# Nanobody substitutions against V-type ATP synthase subunit F

The target is subunit F of a V-type ATP synthase from an unclassified Planctomycetota bacterium, and the sequence may cover just one domain of it.

Target sequence: MLKILAIVEPEIARGLRLSGVETRIAHSPTQVKDCLVETLRSKDCGIVIVDKAHVDSFNEGTKRLIEESSVPLVVPLPLNMKWSKDSDKGGDTYVKDMIRHAIGYHIKIK

Starting nanobody: QVQLQESGGGLVQAGGSLRLSCAASGNISGLILMGWYRQAPGKEREFVAGIIGNLGPDYADSVKGRFTISRDNAKNTVYLQMNSLKPEDTAVYYCAVFELRSPRRGGPYDYWGQGTQVTVSS

In silico complex, binder last:
């Protein structure tokens, strides 16, 4: 079955790893872009999760490359810092719910 | 093309258990989701449980704590262990698999089993 990978900053990666998501660490929008382009070329995964804020900062050429990719499917999520600070059980469930909804939207569950 | 083989349905008393299985074969390299949906008479088909990529299991709220989905990666098979069954769990259960592919390629993104009846008597 195809893999799901997240390219995220370290604090977000810790929360995602606890949820069982494979992560690749990036410390800046530039590093996220470089990791993402490499991932698109290697085709090692089916879905790549990235922070929407980083994607919003990319140039139009890079945005188009992301939007046109279908394998891997690039899924920008609002990975704001509040969910990483939430210590109750809702925090872990929240991350999985966000990923599931984004994937379900693109896969079409009817 | 993906082919699905379902088994495990039947009739059971309330509080009982059943185990469903679904084996996928054919061109399975592009699959991203394997799971179970159900449809009761007069209702829309609804999600029950699924495994998406390398994520942990996902469940509908109505079955959390009672149902367990698992996958044998070597056999490309998913199992649904259904415990503490209730009459409202009565439905046809469908195995479903979904693939990722280019939007420009034609054909379905989803494949469905023939369905298996689960009936829970009170």
């Amino acid at each position: 079955m195809l893999k799901i990978l997240a390219i995220v900053e370290p604090e977000i990666a810790r929360g995602l790893r606890l949820s069982g998501v494979e992560t690749r660490i990036a410390h800046s929008p530039t590093q996220v872009k470089d990791c993402l382009v490499e991932t698109l070329r290697s085709k090692d995964c089916g879905i790549v999760i990235v922070d929407k804020a980083h994607v919003d900062s990319f140039n139009e050429g890079t945005k188009r490359l992301i939007e046109e990719s279908s394998v891997p499917l690039v899924v920008p999520l609002p990975l704001n810092m509040k969910w990483s600070k939430d210590s109750d059980k809702g925090g872990d469930t929240y991350v999985k719910d966000m990923i599931r909804h984004a994937i379900g939207y693109h896969i079409k569950i009817k | 093309q993906v082919q699905l083989q379902e088994s495990g349905g039947g009739l059971v008393q309330a509080g009982g258990s059943l185990r469903l299985s679904c084996a996928a074969s054919g061109n399975i390299s592009g699959l991203i989701l394997m799971g179970w949906y159900r449809q009761a008479p007069g209702k829309e088909r609804e999600f029950v449980a699924g495994i998406i990529g390398n994520l942990g299991p996902d469940y509908a709220d109505s079955v959390k704590g009672r149902f367990t989905i698992s996958r044998d990666n070597a056999k490309n098979t998913v199992y649904l262990q259904m415990n503490s069954l209730k009459p409202e769990d009565t439905a046809v259960y469908y195995c479903a698999v979904f693939e990722l592919r280019s939007p420009r390629r034609g054909g379905p993104y989803d494949y469905w089993g023939q369905g298996t009846q689960v009936t829970v008597s009170s």

The site on the target includes the N-terminal stretch from M1 to I4, nearby V21 and I47, a loop carrying S70 and V71, and a helical region from K96 to I107, followed by I109. Much of this surface is hydrophobic, with positive charges at K3, K96 and R100.

All structures and effects here come from comparing computed models, not from measurements. Numbering is sequential along each chain and follows no antibody scheme. Substitutions are always in the binder, and each variant is built on and compared with the running best, initially the starting nanobody.

1. N54→S/D58→N. In CDR2, N54 lies against target K3 and I4 and hydrogen-bonds to the I4 backbone, while D58 forms a salt bridge with target R100. Predicted binding is weaker, so the starting design stays. The variant cannot be placed reliably on the target. Serine may be too short for the hydrogen bond, and asparagine lacks the charge for the salt bridge, but the two effects are not separated here.

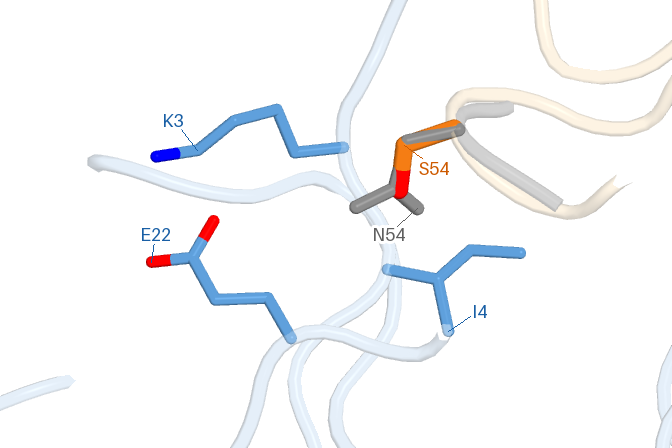
N54→S near target K3, I4 and E22, overlaid on the earlier pose, with the old side chain gray, the new one orange and target residues blue. Dashes in these pictures mark polar contacts in a single prediction; a bond that most other predictions lack is treated as absent in the text.

2. P103→G/P108→A. Both prolines are in CDR3, where P103 rests against target S70 and P108 has no consistent partner. Predicted binding is much stronger, and this becomes the running best. A108 now meets target I107, while G103 makes no lasting contact. Binder L31, F47 and L55 gain contacts with target M1, R100 and K96 respectively, while binder I32 loses target I107 and binder M34 loses target M1. Removing the prolines plausibly lets the loop settle into a better shape, though neither substitution can be credited alone.

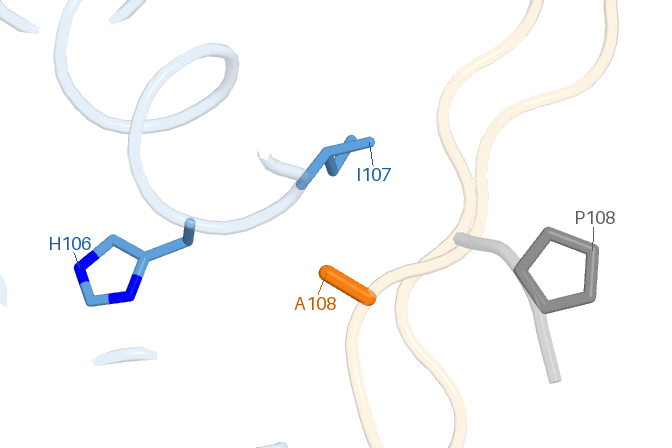
P108→A beside target H106 and I107, with the old binder overlaid on the new pose.

3. L31→M/S102→Y. L31 in CDR1 touches target M1 and shares a backbone hydrogen bond with target L2, and S102 in CDR3 sits against target V71. The pair weakens predicted binding and is dropped. M31 and Y102 keep the same partners, so the contacts do not explain the loss.

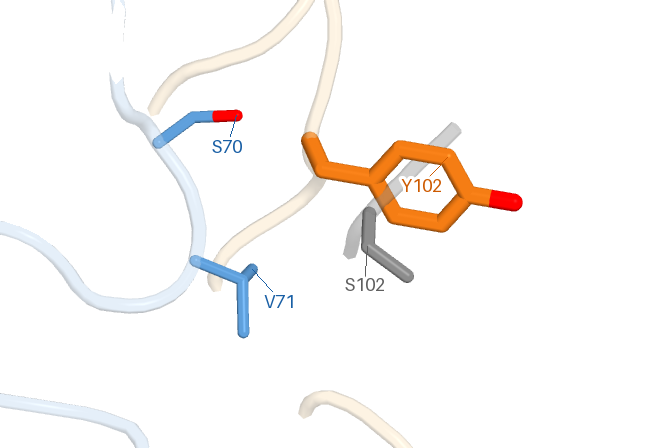
S102→Y beside target S70 and V71.

4. G53→M. This CDR2 glycine only grazes target M1, L2 and I4. With methionine here, predicted binding is much weaker, and the running best stands. No dependable binding arrangement emerges. Although the neighbors are hydrophobic, there may be no room for a long side chain, or the loop may need a backbone shape that glycine adopts most easily.

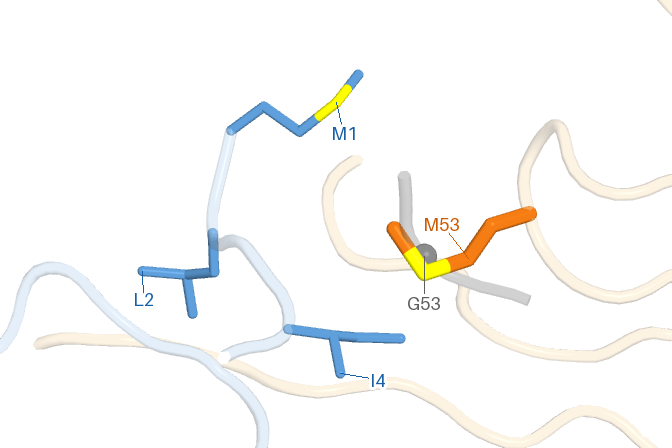
G53→M with target M1, L2 and I4.

5. N54→Y/A108→V. N54 contacts target K3 and hydrogen-bonds to the backbone of target I4, and A108 touches target I107. The result is much weaker predicted binding, so neither substitution is kept. The modelled complex is too uncertain to read new contacts from. Tyrosine probably cannot reproduce the short polar link made by asparagine, although branched valine could also crowd the CDR3 contact.

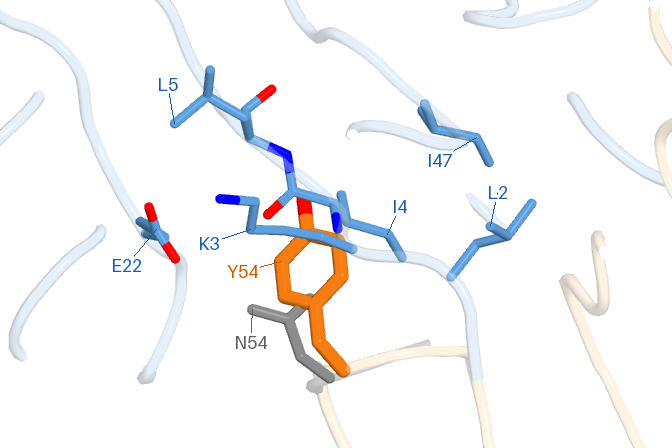
N54→Y overlaid on the earlier pose, near target residues including K3, I4 and E22.

6. L55→R/D110→G. L55 in CDR2 lies against target I4, V21 and K96, with a backbone hydrogen bond to K96, while D110 in CDR3 touches target I107. Predicted binding becomes far weaker and the variant is discarded. It has no well-defined position on the target. Arginine would bring a positive charge into a hydrophobic patch beside a lysine, which is a likely mismatch, and glycine might also loosen CDR3.

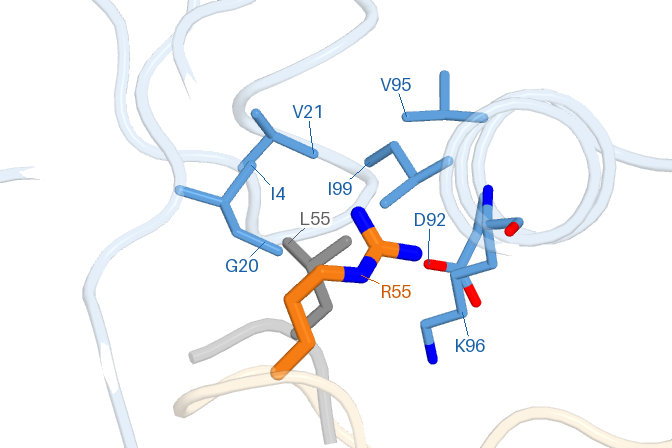
L55→R overlaid on the earlier pose, near target residues including I4, V21, K96 and I99.

7. G53→E/R101→W. G53 is at the edge of contact with target M1, L2 and I4, and R101 in CDR3 brushes target S70 and V71. This variant is predicted to bind more weakly and is not carried forward. The binder shifts, leaving E53 without a regular partner and W101 only skimming target L2. Binder Y37, I52 and L55 pick up target I107, K96 and V95 respectively, but CDR1 loses contacts with target M1 and L2, including the backbone hydrogen bond from L31. The new contacts apparently do not make up for that looser hold on the target's N-terminus.

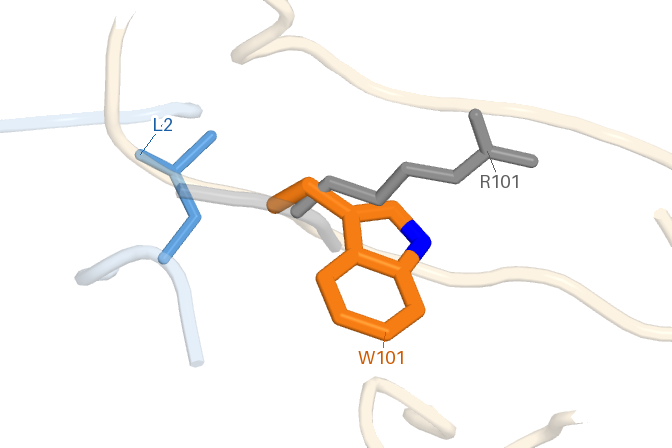
R101→W near target L2, with the old binder overlaid on the new pose.

8. I32→V/L55→Q. I32 in CDR1 nestles among target L2, I4, I47 and I103, and L55 contacts target I4, V21 and K96. Predicted binding is much weaker, leaving the running best unchanged. No trustworthy pose is found. Valine is shorter than isoleucine and glutamine is more polar than leucine, so either could reduce hydrophobic packing around target I4.

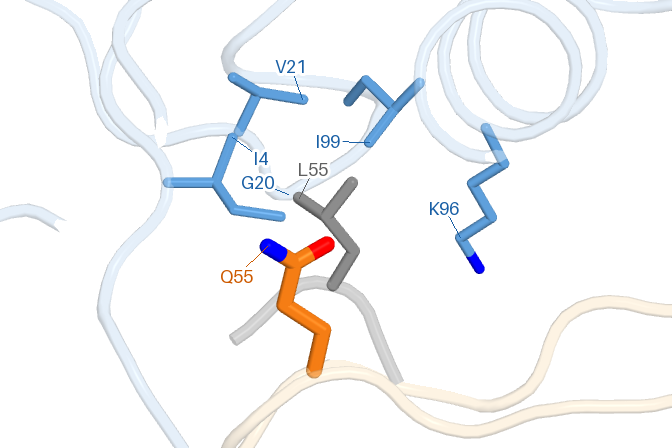
L55→Q overlaid on the earlier pose, with target I4, G20, V21, K96 and I99.

9. N54→H/S102→H. N54 touches target K3 and hydrogen-bonds to the backbone of target I4, while S102 meets target V71. The two histidines give much weaker predicted binding and are set aside. The binder's placement is uncertain. A ring at position 54 may spoil the hydrogen-bond geometry, but this variant, like the earlier N54 replacements, carries a second substitution that could be responsible.

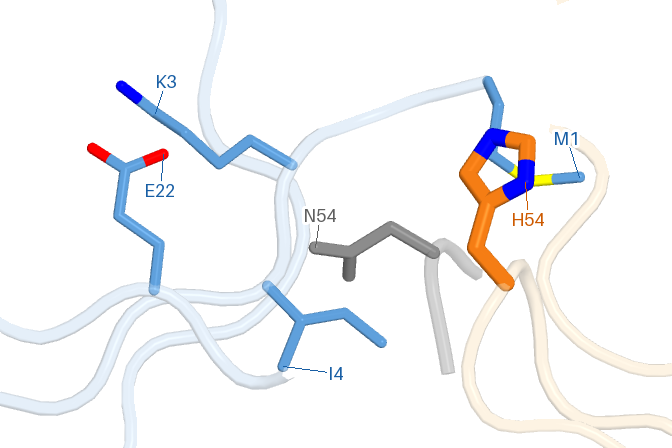
N54→H with target M1, K3, I4 and E22.

10. D58→N. D58 touches target K96 and forms a salt bridge with target R100, but also lies close to the like charge of target D97. On its own, this substitution makes predicted binding much weaker, so aspartate stays. The variant yields no reliable complex. Because asparagine is nearly the same size, the lost charge is the likely cause. Attraction to the target's basic residues seems to outweigh any repulsion from its D97.

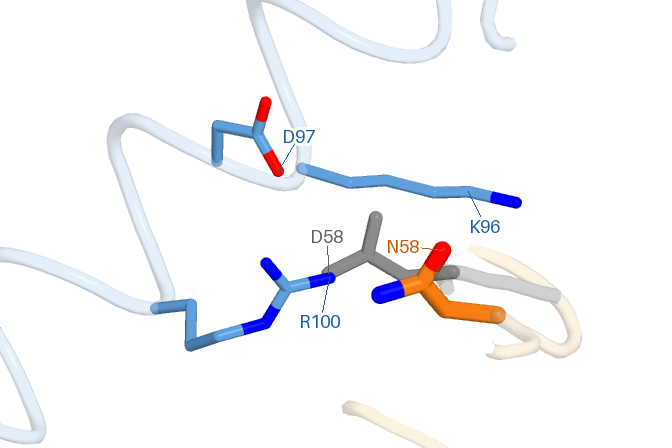
D58→N with target K96, D97 and R100.

11. S102→I. This CDR3 serine rests against target V71. Predicted binding is far weaker with isoleucine, and serine is retained. New contacts cannot be assigned with confidence. Size alone is an unlikely explanation, since the larger tyrosine kept its contact with target V71 in variant 3. Isoleucine's branching close to the backbone may suit this loop poorly.

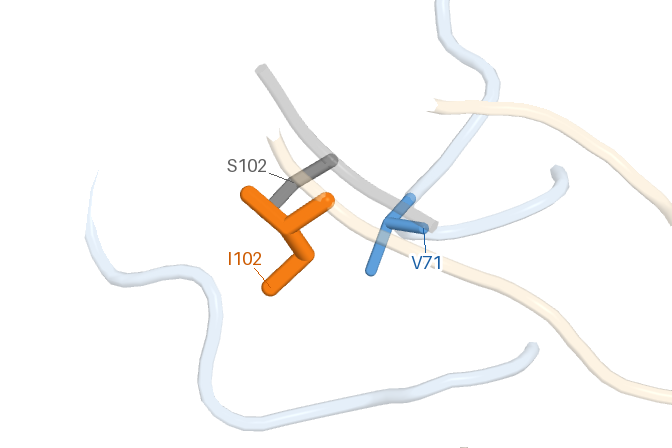
S102→I beside target V71.

12. L33→F. L33 in CDR1 makes only glancing contact with target M1, R100 and I103. Predicted binding is stronger, making this the new running best. F33 reaches target I109. Binder I52 also gains target I103 and I109, and binder M34 regains target M1, while binder L31, I32 and F47 lose target M1, I4 and R100 respectively. The larger ring probably fills hydrophobic space that leucine left open, with its neighbors adjusting around it.

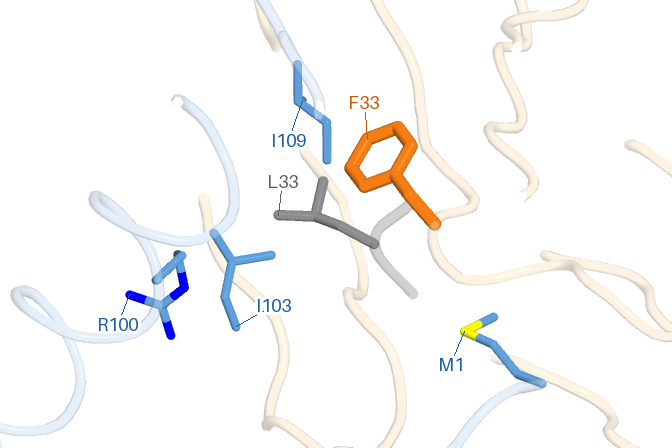
L33→F with target M1, R100, I103 and I109.

13. G53→K/G56→S. These CDR2 glycines touch the target only lightly, G53 at target M1, L2 and I4, and G56 at target R100. Replacing both leaves predicted binding much weaker, so the glycines remain. The variant has no convincing pose. Lysine joins methionine and glutamate as a long side chain at position 53 in a losing variant, which suggests a problem of space or backbone shape more than charge. S56 may contribute too.

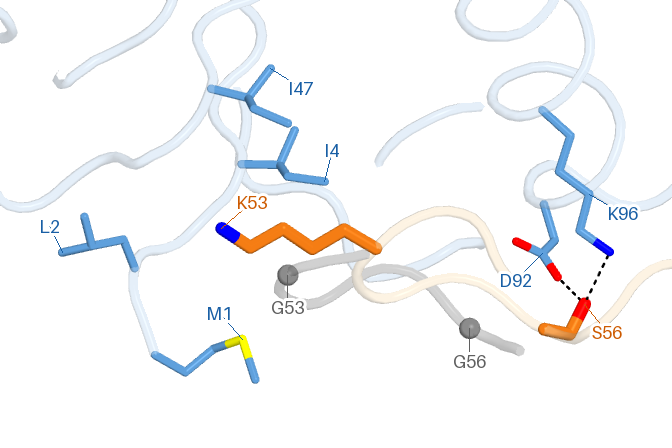
G53→K/G56→S near target residues including M1, L2, I4 and K96.

14. S29→T/I32→T. In CDR1, S29 just reaches target L2, while I32 sits against target L2 and I47. Much weaker binding is predicted, and the pair is dropped. The binder's position is left unresolved. Threonine at 32 would put a smaller, polar side chain against two hydrophobic residues, which makes it the likelier cause, though it is not tested alone.

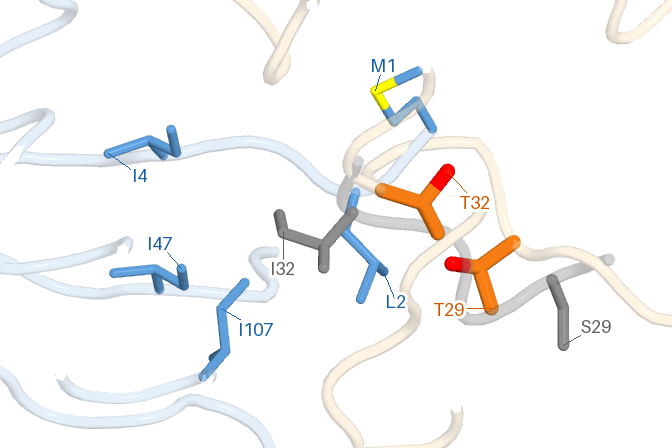
S29→T/I32→T overlaid on the earlier pose, near target residues including L2, I4 and I47.

15. G30→S/I32→L. G30 in CDR1 grazes target L2, and I32 contacts target L2 and I47. Predicted binding comes out weaker, and the running best holds. S30 remains at the fringe of target L2, while L32 keeps both partners and adds target I107. The contacts offer no clear reason for the loss, and they show that an extra contact need not mean a better design.

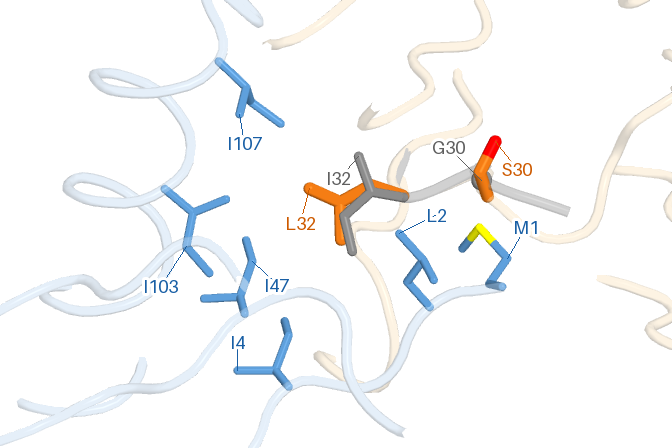
G30→S/I32→L near target residues including L2, I47 and I107.

16. S29→F/I52→L. S29 lightly touches target L2, and I52 in CDR2 lies against target I4, I103 and I109. Together the substitutions give stronger predicted binding, and both are kept. F29 still only brushes target L2. L52 retains target I4 and I103 and trades I109 for R100, while binder I51 takes over from binder M34 against target M1. Leucine may fit better between the target's strand and helix, but a contribution from F29 cannot be excluded.

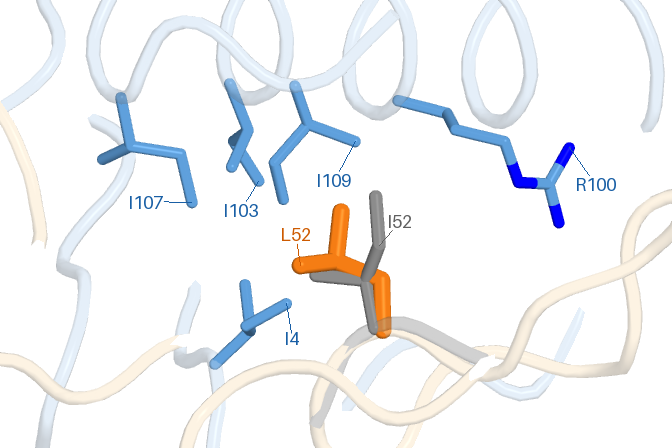
I52→L with target I4, R100, I103, I107 and I109.

The best design overall is variant 16, which carries S29→F/L33→F/I52→L/P103→G/P108→A. Its predicted binding is much stronger than that of the starting nanobody, although confidence in the modelled interface is only moderate.

Final nanobody: QVQLQESGGGLVQAGGSLRLSCAASGNIFGLIFMGWYRQAPGKEREFVAGILGNLGPDYADSVKGRFTISRDNAKNTVYLQMNSLKPEDTAVYYCAVFELRSGRRGGAYDYWGQGTQVTVSS

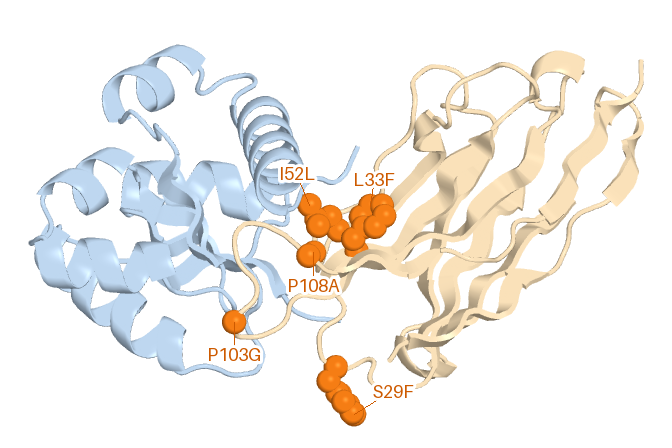
The whole final complex, with the target pale blue, the binder pale orange and the side chains that differ from the start as orange spheres.

The predictions favor a binder that covers this target's hydrophobic surface with well-fitted nonpolar side chains. In CDR1, that means isoleucine at 32 against target L2 and I47, and phenylalanine at 33 against target I109, the only gain traced to a single substitution. In CDR2, leucines at 52 and 55 cover target I4 and R100. Binder I51 and framework R71 meet target M1, while F98 and L100 in CDR3 reach target I109 and L2 respectively.

Polar contacts appear to hold that packing in register. The favored designs keep the backbone hydrogen bond from binder L31 to target L2, and an asparagine at 54 bonded to the backbone of target I4. They also keep a negative charge at 58 beside target R100, although the final model shows that pair touching without a clear salt bridge. In CDR3, the predictions favor glycine at 103 together with alanine at 108 over the two prolines, and the final loop makes backbone hydrogen bonds from R101 and G103 to target S70.

The clearest things to avoid, according to these models, are a long side chain at binder position 53, loss of the charge at 58, and isoleucine in place of serine at 102. Replacing N54, shrinking or reshaping I32, and putting a polar or charged residue at 55 also look unfavorable, though that evidence comes only from paired substitutions.